The starting design was a 66-residue minibinder set against a sigma factor from Nocardioides, a protein of the kind that directs bacterial RNA polymerase to promoters.

Target sequence: MTTTPPRPTVVPDALDDTLAHLVQRASVGDLEAFGELYDATAGPVYGLALDVLGDADLACEVVREAFAELWAYAPSWTPAHGPAAAWIVATTHRLAVAHVRTHGTAVPAGPSNAAPVLDGLDPDEQHAVRLVYFGGRTVSQVAHSTGTSDGVVAGRLGSALRAIRDAARRDDVA

Starting design: SNSPIMTFPDFIADFVKNLYEQGLLKKDEESIEEVSMFVYIFFPYENGGRSLEDIKKEIKKQLDKL

The predicted pose of the binder on its target:
């Protein structure tokens, strides 16, 4: 690791220009463009949903819902809202989290590119982070399911975020 | 949010509101830095590749509304 935290993976500008163009064509009813959008993004959308849900059938359901929503709201999207990829990902994440609240019994893995940071946390802290930040549970839901208090769960989350920040800063001094 | 399109500010607004209401994000600089770093590392698609400084700026902006 360098002395700076790794920059998040981002869609290159040229690829996102292609996605934005496909969204704009879909917004006026171009089904071929929407099919191209699906082909370009369904894999990453499924992977994100699976990371959140831990369940392949639910992840497939999220993919269908995400693309239905993307089709319905493409006319309202513009580049001023940000990258098309960001919109697609945010839509997917919101839908996946909604399913966690209804069906979620799995503990999400979290983003794979950050797994070493999560794996280095205290087990109780790691559990709380995975459920609250990646699993769509509230502090109260986690407290109830683990037989503890909201204060204990919030404390674990605070300690986890400090540990993550400190780990990122160690790369700055190395 | 009623918006059919989630922009970066919309993502941060929802994220900040949820954490603030649960006591996981506070208005002090240390809490803001911790949460900003977390968003930077763990939400790369949602933050759209923005710098840590830009994420921190947006978090502060959304907190000021609460």
């Amino acid at each position: 690791m360098t002395t700076t935290p790794p920059r998040p993976t981002v869609v290159p500008d040229a690829l996102d220009d292609t996605l934005a163009h496909l969204v704009q064509r879909a917004s006026v009813g171009d089904l071929e463009a929407f099919g191209e959008l699906y082909d370009a993004t369904a894999g990453p959308v499924y992977g994100l949903a699976l990371d959140v849900l831990g369940d392949a059938d639910l992840a497939c359901e999220v993919v269908r819902e995400a693309f239905a929503e993307l089709w319905a709201y493409a006319p309202s999207w513009t580049p001023a809202h940000g990258p098309a990829a960001a919109w697609i990902v945010a839509t997917t994440h919101r839908l996946a989290v909604a399913h966690v609240r209804t069906h979620g019994t799995a503990v999400p893995a979290g983003p794979s590119n950050a797994a070493p940071v999560l794996d280095g946390l205290d087990p109780d802290e790691q559990h709380a982070v995975r459920l609250v930040y990646f699993g769509g549970r509230t502090v109260s839901q986690v407290a109830h399911s683990t037989g503890t208090s909201d204060g204990v769960v919030a404390g674990r989350l605070g300690s986890a975020l400090r540990a993550i920040r400190d780990a990122a800063r160690r790369d700055d001094v190395a | 949010s009623n918006s059919p399109i989630m922009t970066f500010p919309d993502f941060i607004a929802d994220f900040v509101k949820n954490l603030y209401e649960q006591g996981l994000l506070k208005k002090d600089e240390e809490s803001i830095e911790e949460v900003s770093m977390f968003v930077y590392i763990f939400f790369p698609y949602e933050n759209g590749g923005r710098s840590l400084e830009d994420i921190k700026k947006e978090i502060k902006k959304q907190l000021d509304k609460l």

The binder's N-terminal loop lay against the target's Tyr73, Trp77, His81 and Trp87, while its first helix and the following loop covered target Tyr133 and Val139. Its second helix placed Phe38 and Phe42 on a hydrophobic surface and paired three glutamates with target Arg165 and Arg169. All structures and binding outcomes described here are computational estimates, not measurements.

Each round altered the reference, meaning the best design up to that point. The first change, p.Val35Ile, was predicted to impair binding. Val35, in the binder's second helix, only grazed target Leu161. Isoleucine adds a methyl group that may have been hard to accommodate, but the variant could not be placed reliably on the target, so crowding is only a guess.

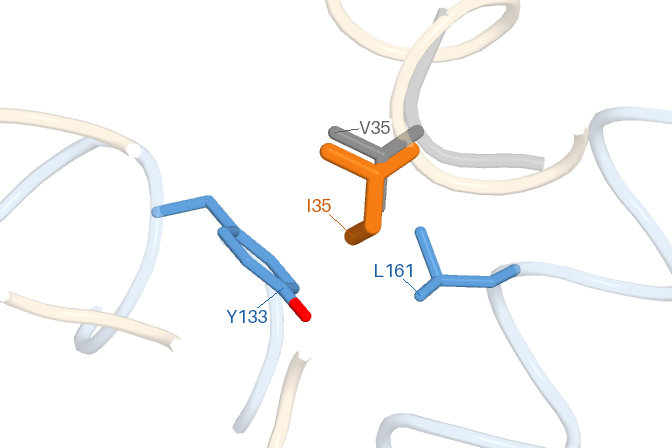
The p.Val35Ile change near target Tyr133 and Leu161, with the old side chain gray, the new one orange and target residues blue. Only one of the repeated predictions is pictured each time, with dashes for its possible hydrogen bonds; the text follows the consensus of the predictions, so the two can differ.

In round two, p.Asn47Glu was predicted to be strongly deleterious. The binder's Asn47 sat in a loop, in marginal contact with target Pro8. The longer, negatively charged glutamate left the binding mode uncertain, and so slight an original contact does not explain the size of the loss.

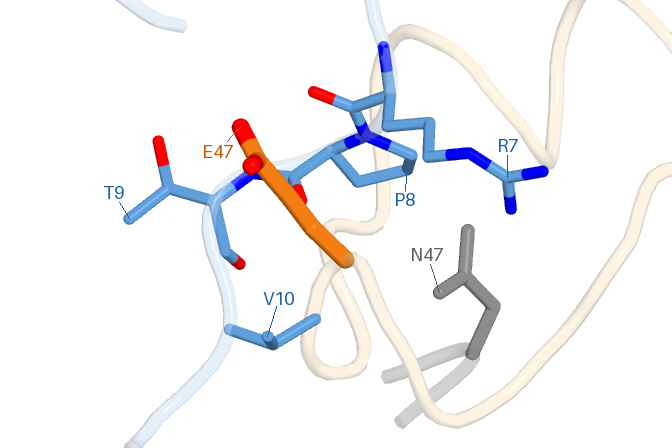
The p.Asn47Glu variant laid onto the earlier pose, beside target Arg7, Pro8, Thr9 and Val10.

With p.Phe38His, predicted binding was sharply reduced. Phe38 reached from the second helix into a cluster of target side chains: Val129, Tyr133, Phe134, Leu161 and Ile164. No dependable pose emerged for the variant. Histidine is smaller and has polar ring nitrogens, which probably suited these oily surroundings poorly.

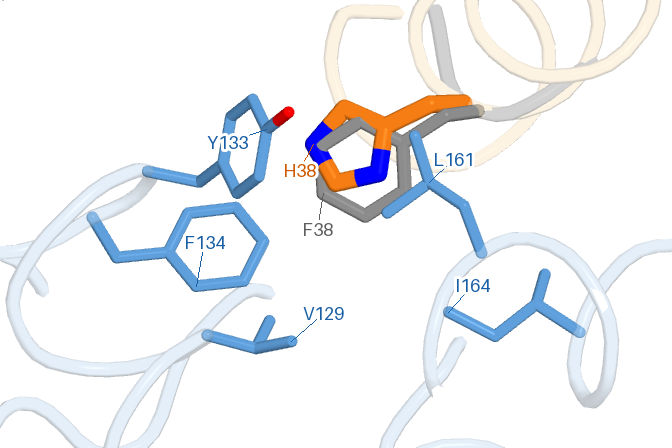
The p.Phe38His variant laid onto the earlier pose, among target Val129, Tyr133, Phe134, Leu161 and Ile164.

Round four's p.Leu24Tyr was predicted to diminish binding greatly. From the loop after the first helix, Leu24 nestled against target Val139, Ala154 and Leu157. A rigid ring tipped with a hydroxyl may have been too large or too polar for that niche, although the variant's placement was too uncertain to confirm this.

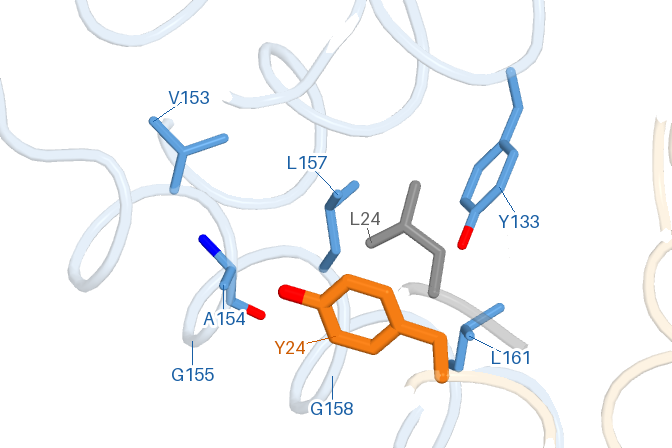
The p.Leu24Tyr change with target Tyr133, Ala154, Leu157, Leu161 and their neighbors.

Next came p.Thr7Ser, which was predicted to be damaging. Thr7, in the binder's N-terminal loop, rested on target His81. Serine keeps the hydroxyl but gives up the methyl group, so it may have offered the histidine ring less surface. The resulting complex was not modelled with confidence.

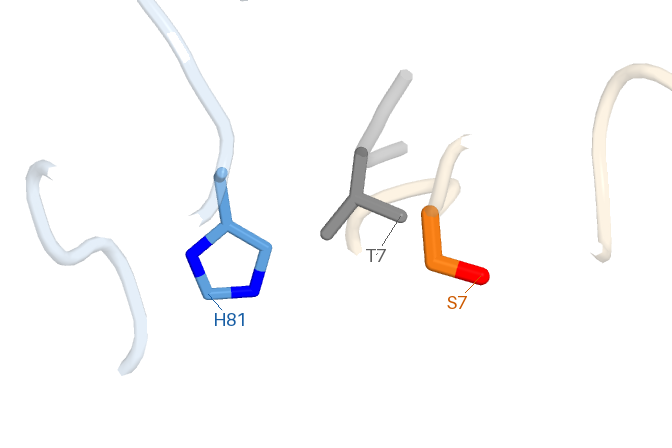
The p.Thr7Ser change beside target His81.

At the same position, p.Thr7Gln also reduced predicted binding. Glutamine is longer and more flexible, and it too gave no trustworthy arrangement against target His81. Taken together, the two variants suggested that threonine's compact, branched shape mattered more than polarity alone.

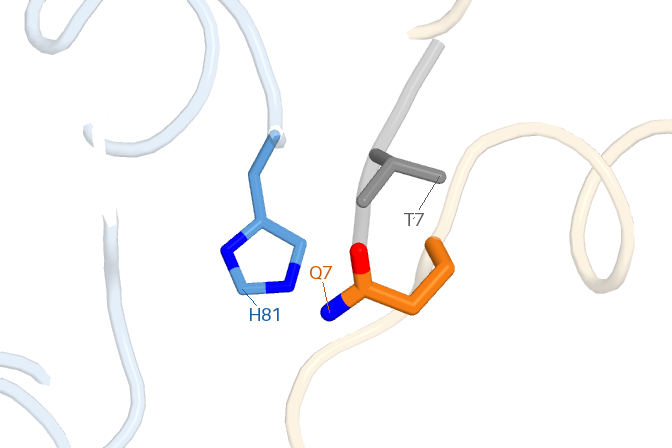
The p.Thr7Gln change beside target His81.

The seventh round, p.Glu33Asn, was predicted to weaken binding. Glu33 on the second helix had formed a salt bridge with target Arg169. Asparagine is neutral, shorter and less comfortable in a helix. With the variant's pose unresolved, the loss could not be pinned on charge rather than on reach or helix stability. The starting design remained the reference.

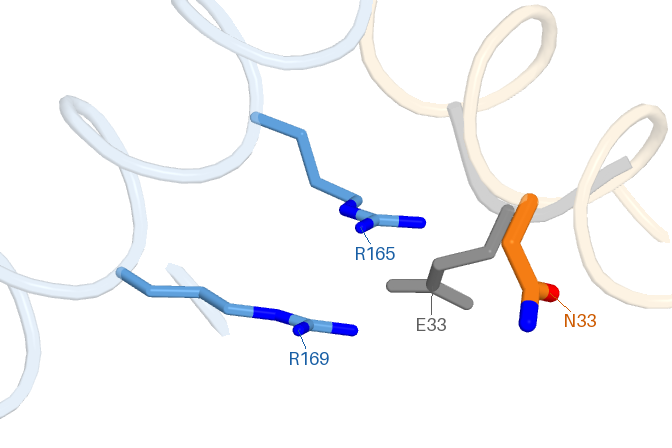
The p.Glu33Asn change near target Arg165 and Arg169.

In round eight, p.Ile41Leu was predicted to be beneficial. Ile41, on the second helix, brushed target Ala114, Ile164 and Ala168, and leucine made similarly light contact with Pro8, Ile164 and Ala168. Elsewhere some packing was lost, including that of binder Gln22 on target Val139 and binder Phe42 on target Ala114. The contacts therefore do not account for the gain, though leucine's greater preference for helices may have helped. Leu41 was carried into the new reference.

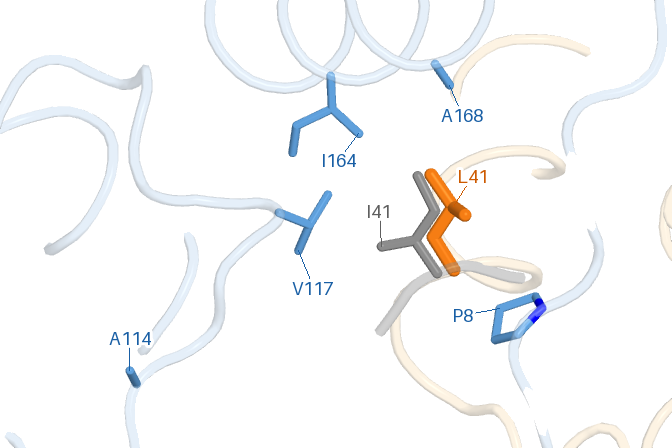
The p.Ile41Leu change among target Pro8, Ala114, Val117, Ile164 and Ala168.

The change p.Asp14Ser was predicted to impair binding severely. Asp14, in the first helix, lay just within reach of target Arg101, and the serine variant found no convincing pose. Removing a negative charge near an arginine could have cost some attraction, but that faint contact is thin evidence for so large an effect.

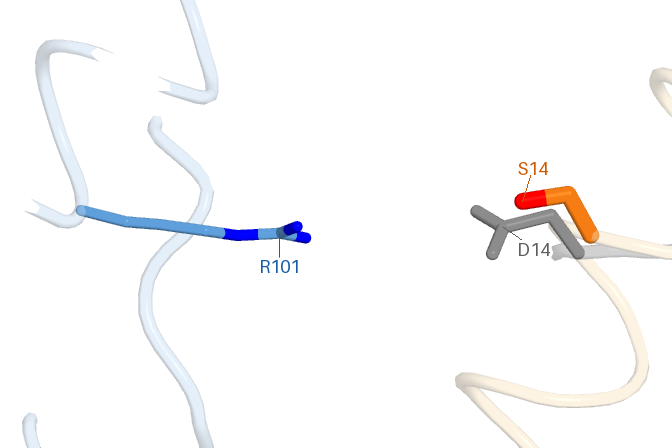
The p.Asp14Ser change near target Arg101.

Round ten brought p.Met6Phe, which was predicted to boost binding substantially. Met6 in the N-terminal loop had leaned on target Arg94, and phenylalanine kept that contact while adding Ala90. A flat, rigid ring can cover both an alanine methyl and the long side chain of an arginine, which plausibly seated the loop more firmly on this target helix. New packing also appeared farther away, with binder Leu24 on target Tyr133, Leu41 on Val117 and Glu46 on Val89. The reference now held both Phe6 and Leu41.

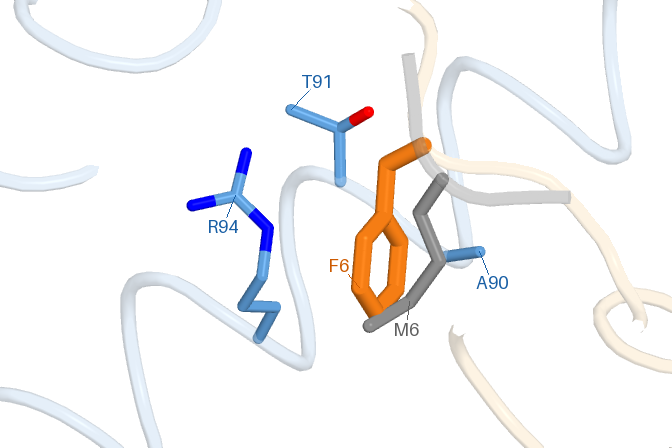
The p.Met6Phe change against target Ala90, Thr91 and Arg94.

Predicted binding was reduced by p.Glu34Asp. Glu34, on the second helix, lay against target Leu161 and Arg165 and formed a salt bridge with the latter. Aspartate preserved the bridge and the Leu161 contact but no longer packed along the arginine. Binder Leu41 also lost target Val117, while binder Phe42 and Pro44 picked up contacts. Charge alone was apparently insufficient, and glutamate's extra methylene seemed to supply useful packing.

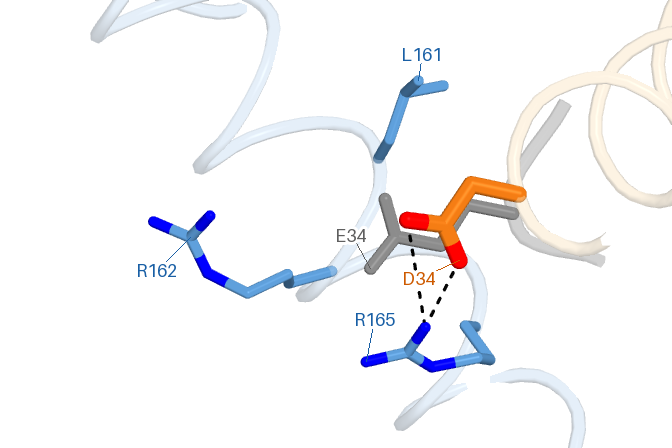
The p.Glu34Asp change with target Leu161, Arg162 and Arg165.

In round twelve, p.Phe15Tyr was predicted to be advantageous. Phe15 in the first helix packed against target Tyr133. Tyrosine retained that packing and added a hydrogen bond to the Tyr133 backbone, a natural role for its hydroxyl. The backbone of binder Leu24 also gained a hydrogen bond to Tyr133, binder Phe11 met target His93, and binder Phe38 took over from Phe42 in contacting target Phe134. The added polar anchoring probably underlay the gain, and Tyr15 joined the reference.

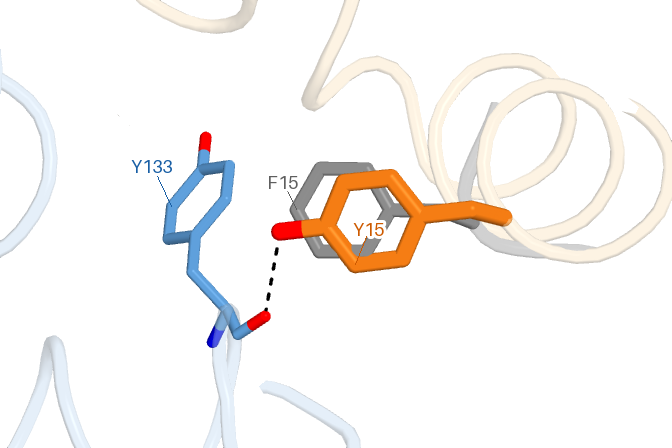
The p.Phe15Tyr change beside target Tyr133.

The following change, p.Glu33Tyr, was predicted to be neutral. Glu33 had been packing on target Arg165 as well as bridging to Arg169, whereas tyrosine lay against both arginines without a salt bridge. Binder Leu24 lost its packing on target Tyr133, and binder Glu34 its packing on Arg162. The charge at position 33 thus looked replaceable, perhaps because a large ring could reach the arginines in a way the short asparagine could not. The reference kept Glu33.

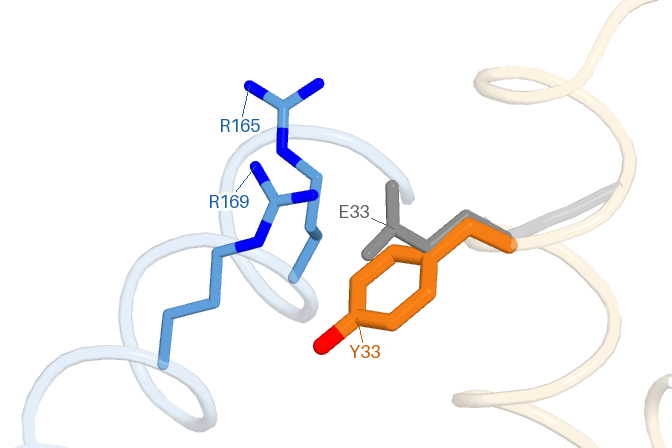
The p.Glu33Tyr change beside target Arg165 and Arg169.

With p.Met37Asp, predicted binding was essentially unchanged. Met37 on the second helix touched target Ala168. Aspartate maintained that contact, packed on Arg165 and formed a salt bridge with Arg169, and binder Leu41 and Leu52 gained packing nearby. However, binder Glu33 and Glu34 both stopped packing on Arg165, and Glu34 lost Arg162 too. The new acid seemed mainly to redistribute contacts among arginines that already had partners, and it was not retained.

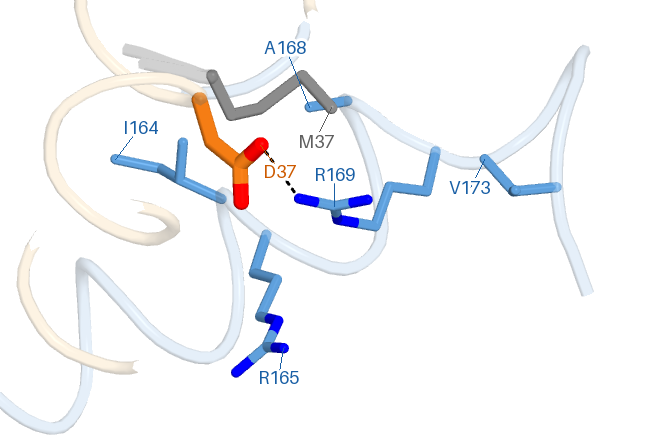
The p.Met37Asp change near target Ile164, Arg165, Ala168, Arg169 and Val173.

Round fifteen, p.Val35Ala, was predicted to be highly damaging. Binder Val35 only skimmed target Tyr133 and Leu161, but alanine made no persistent target contact at all, and binder Tyr15 lost its hydrogen bond to the Tyr133 backbone. Since the larger isoleucine had also fared worse, valine may have acted as a closely fitted spacer that supported the residues around it.

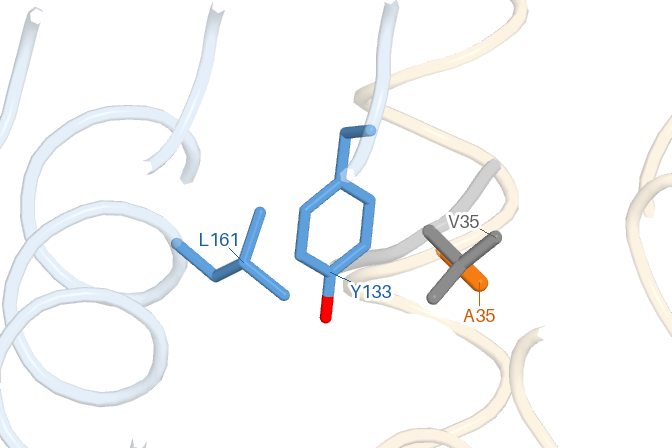
The p.Val35Ala change near target Tyr133 and Leu161.

The change p.Tyr15Asp was predicted to diminish binding markedly. Binder Tyr15 had both packed on target Tyr133 and bonded to its backbone, while aspartate held no stable contact. Binder Leu24 lost its own packing and hydrogen bond with Tyr133, and Glu34 came away from target Leu161. Gains elsewhere, including a salt bridge from binder Glu34 to target Arg162, did not compensate. A polar group here evidently needed an aromatic ring to carry it to the target.

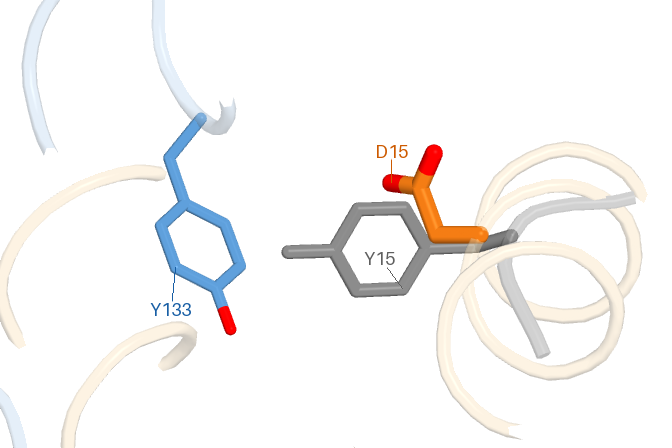
The p.Tyr15Asp change beside target Tyr133.

The best design overall was the one from round twelve, p.Met6Phe/p.Phe15Tyr/p.Ile41Leu. Its predicted binding was greatly improved over the start, and its interface was modelled with confidence.

Final design: SNSPIFTFPDFIADYVKNLYEQGLLKKDEESIEEVSMFVYLFFPYENGGRSLEDIKKEIKKQLDKL

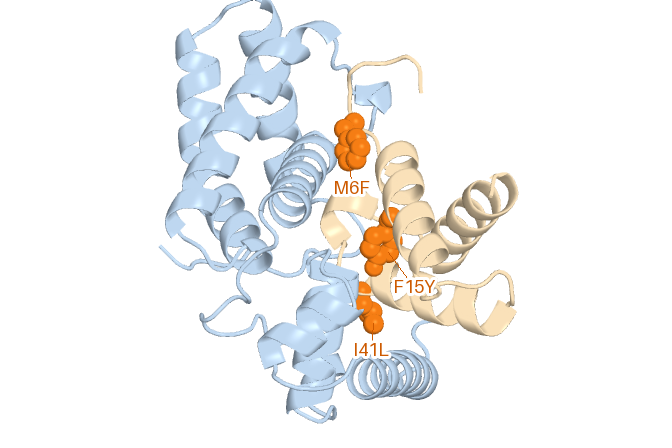
The whole final complex, with the target pale blue, the binder pale orange and the side chains that differ from the start as orange spheres.

For this target, the predictions favor a hydrophobic center with well-fitted aromatic anchors. Binder Phe38 fills the cluster around target Val129, Phe134 and Leu161, with Phe42 alongside on Val117, Leu118 and Ile164. Binder Tyr15 and Leu24 hold target Tyr133 through both packing and hydrogen bonds. In the N-terminal loop, where Pro4 and Ile5 meet the target's aromatic residues, phenylalanine is preferred at position 6, over target Ala90 and Arg94, and threonine at position 7, against His81.

Along the target's arginines, the predictions favor the full length of glutamate at binder position 34, accept glutamate or tyrosine at 33, and give no reward for an extra acid at 37. Lightly contacting positions deserve care as well, with Asp14, Val35, Leu41 and Asn47 each preferred to the alternatives tried. The changes to avoid are a polar ring at 38, a bulky one at 24, a short acid at 15, shorter side chains at 33 and 34, and a step up or down in size at 7 or 35.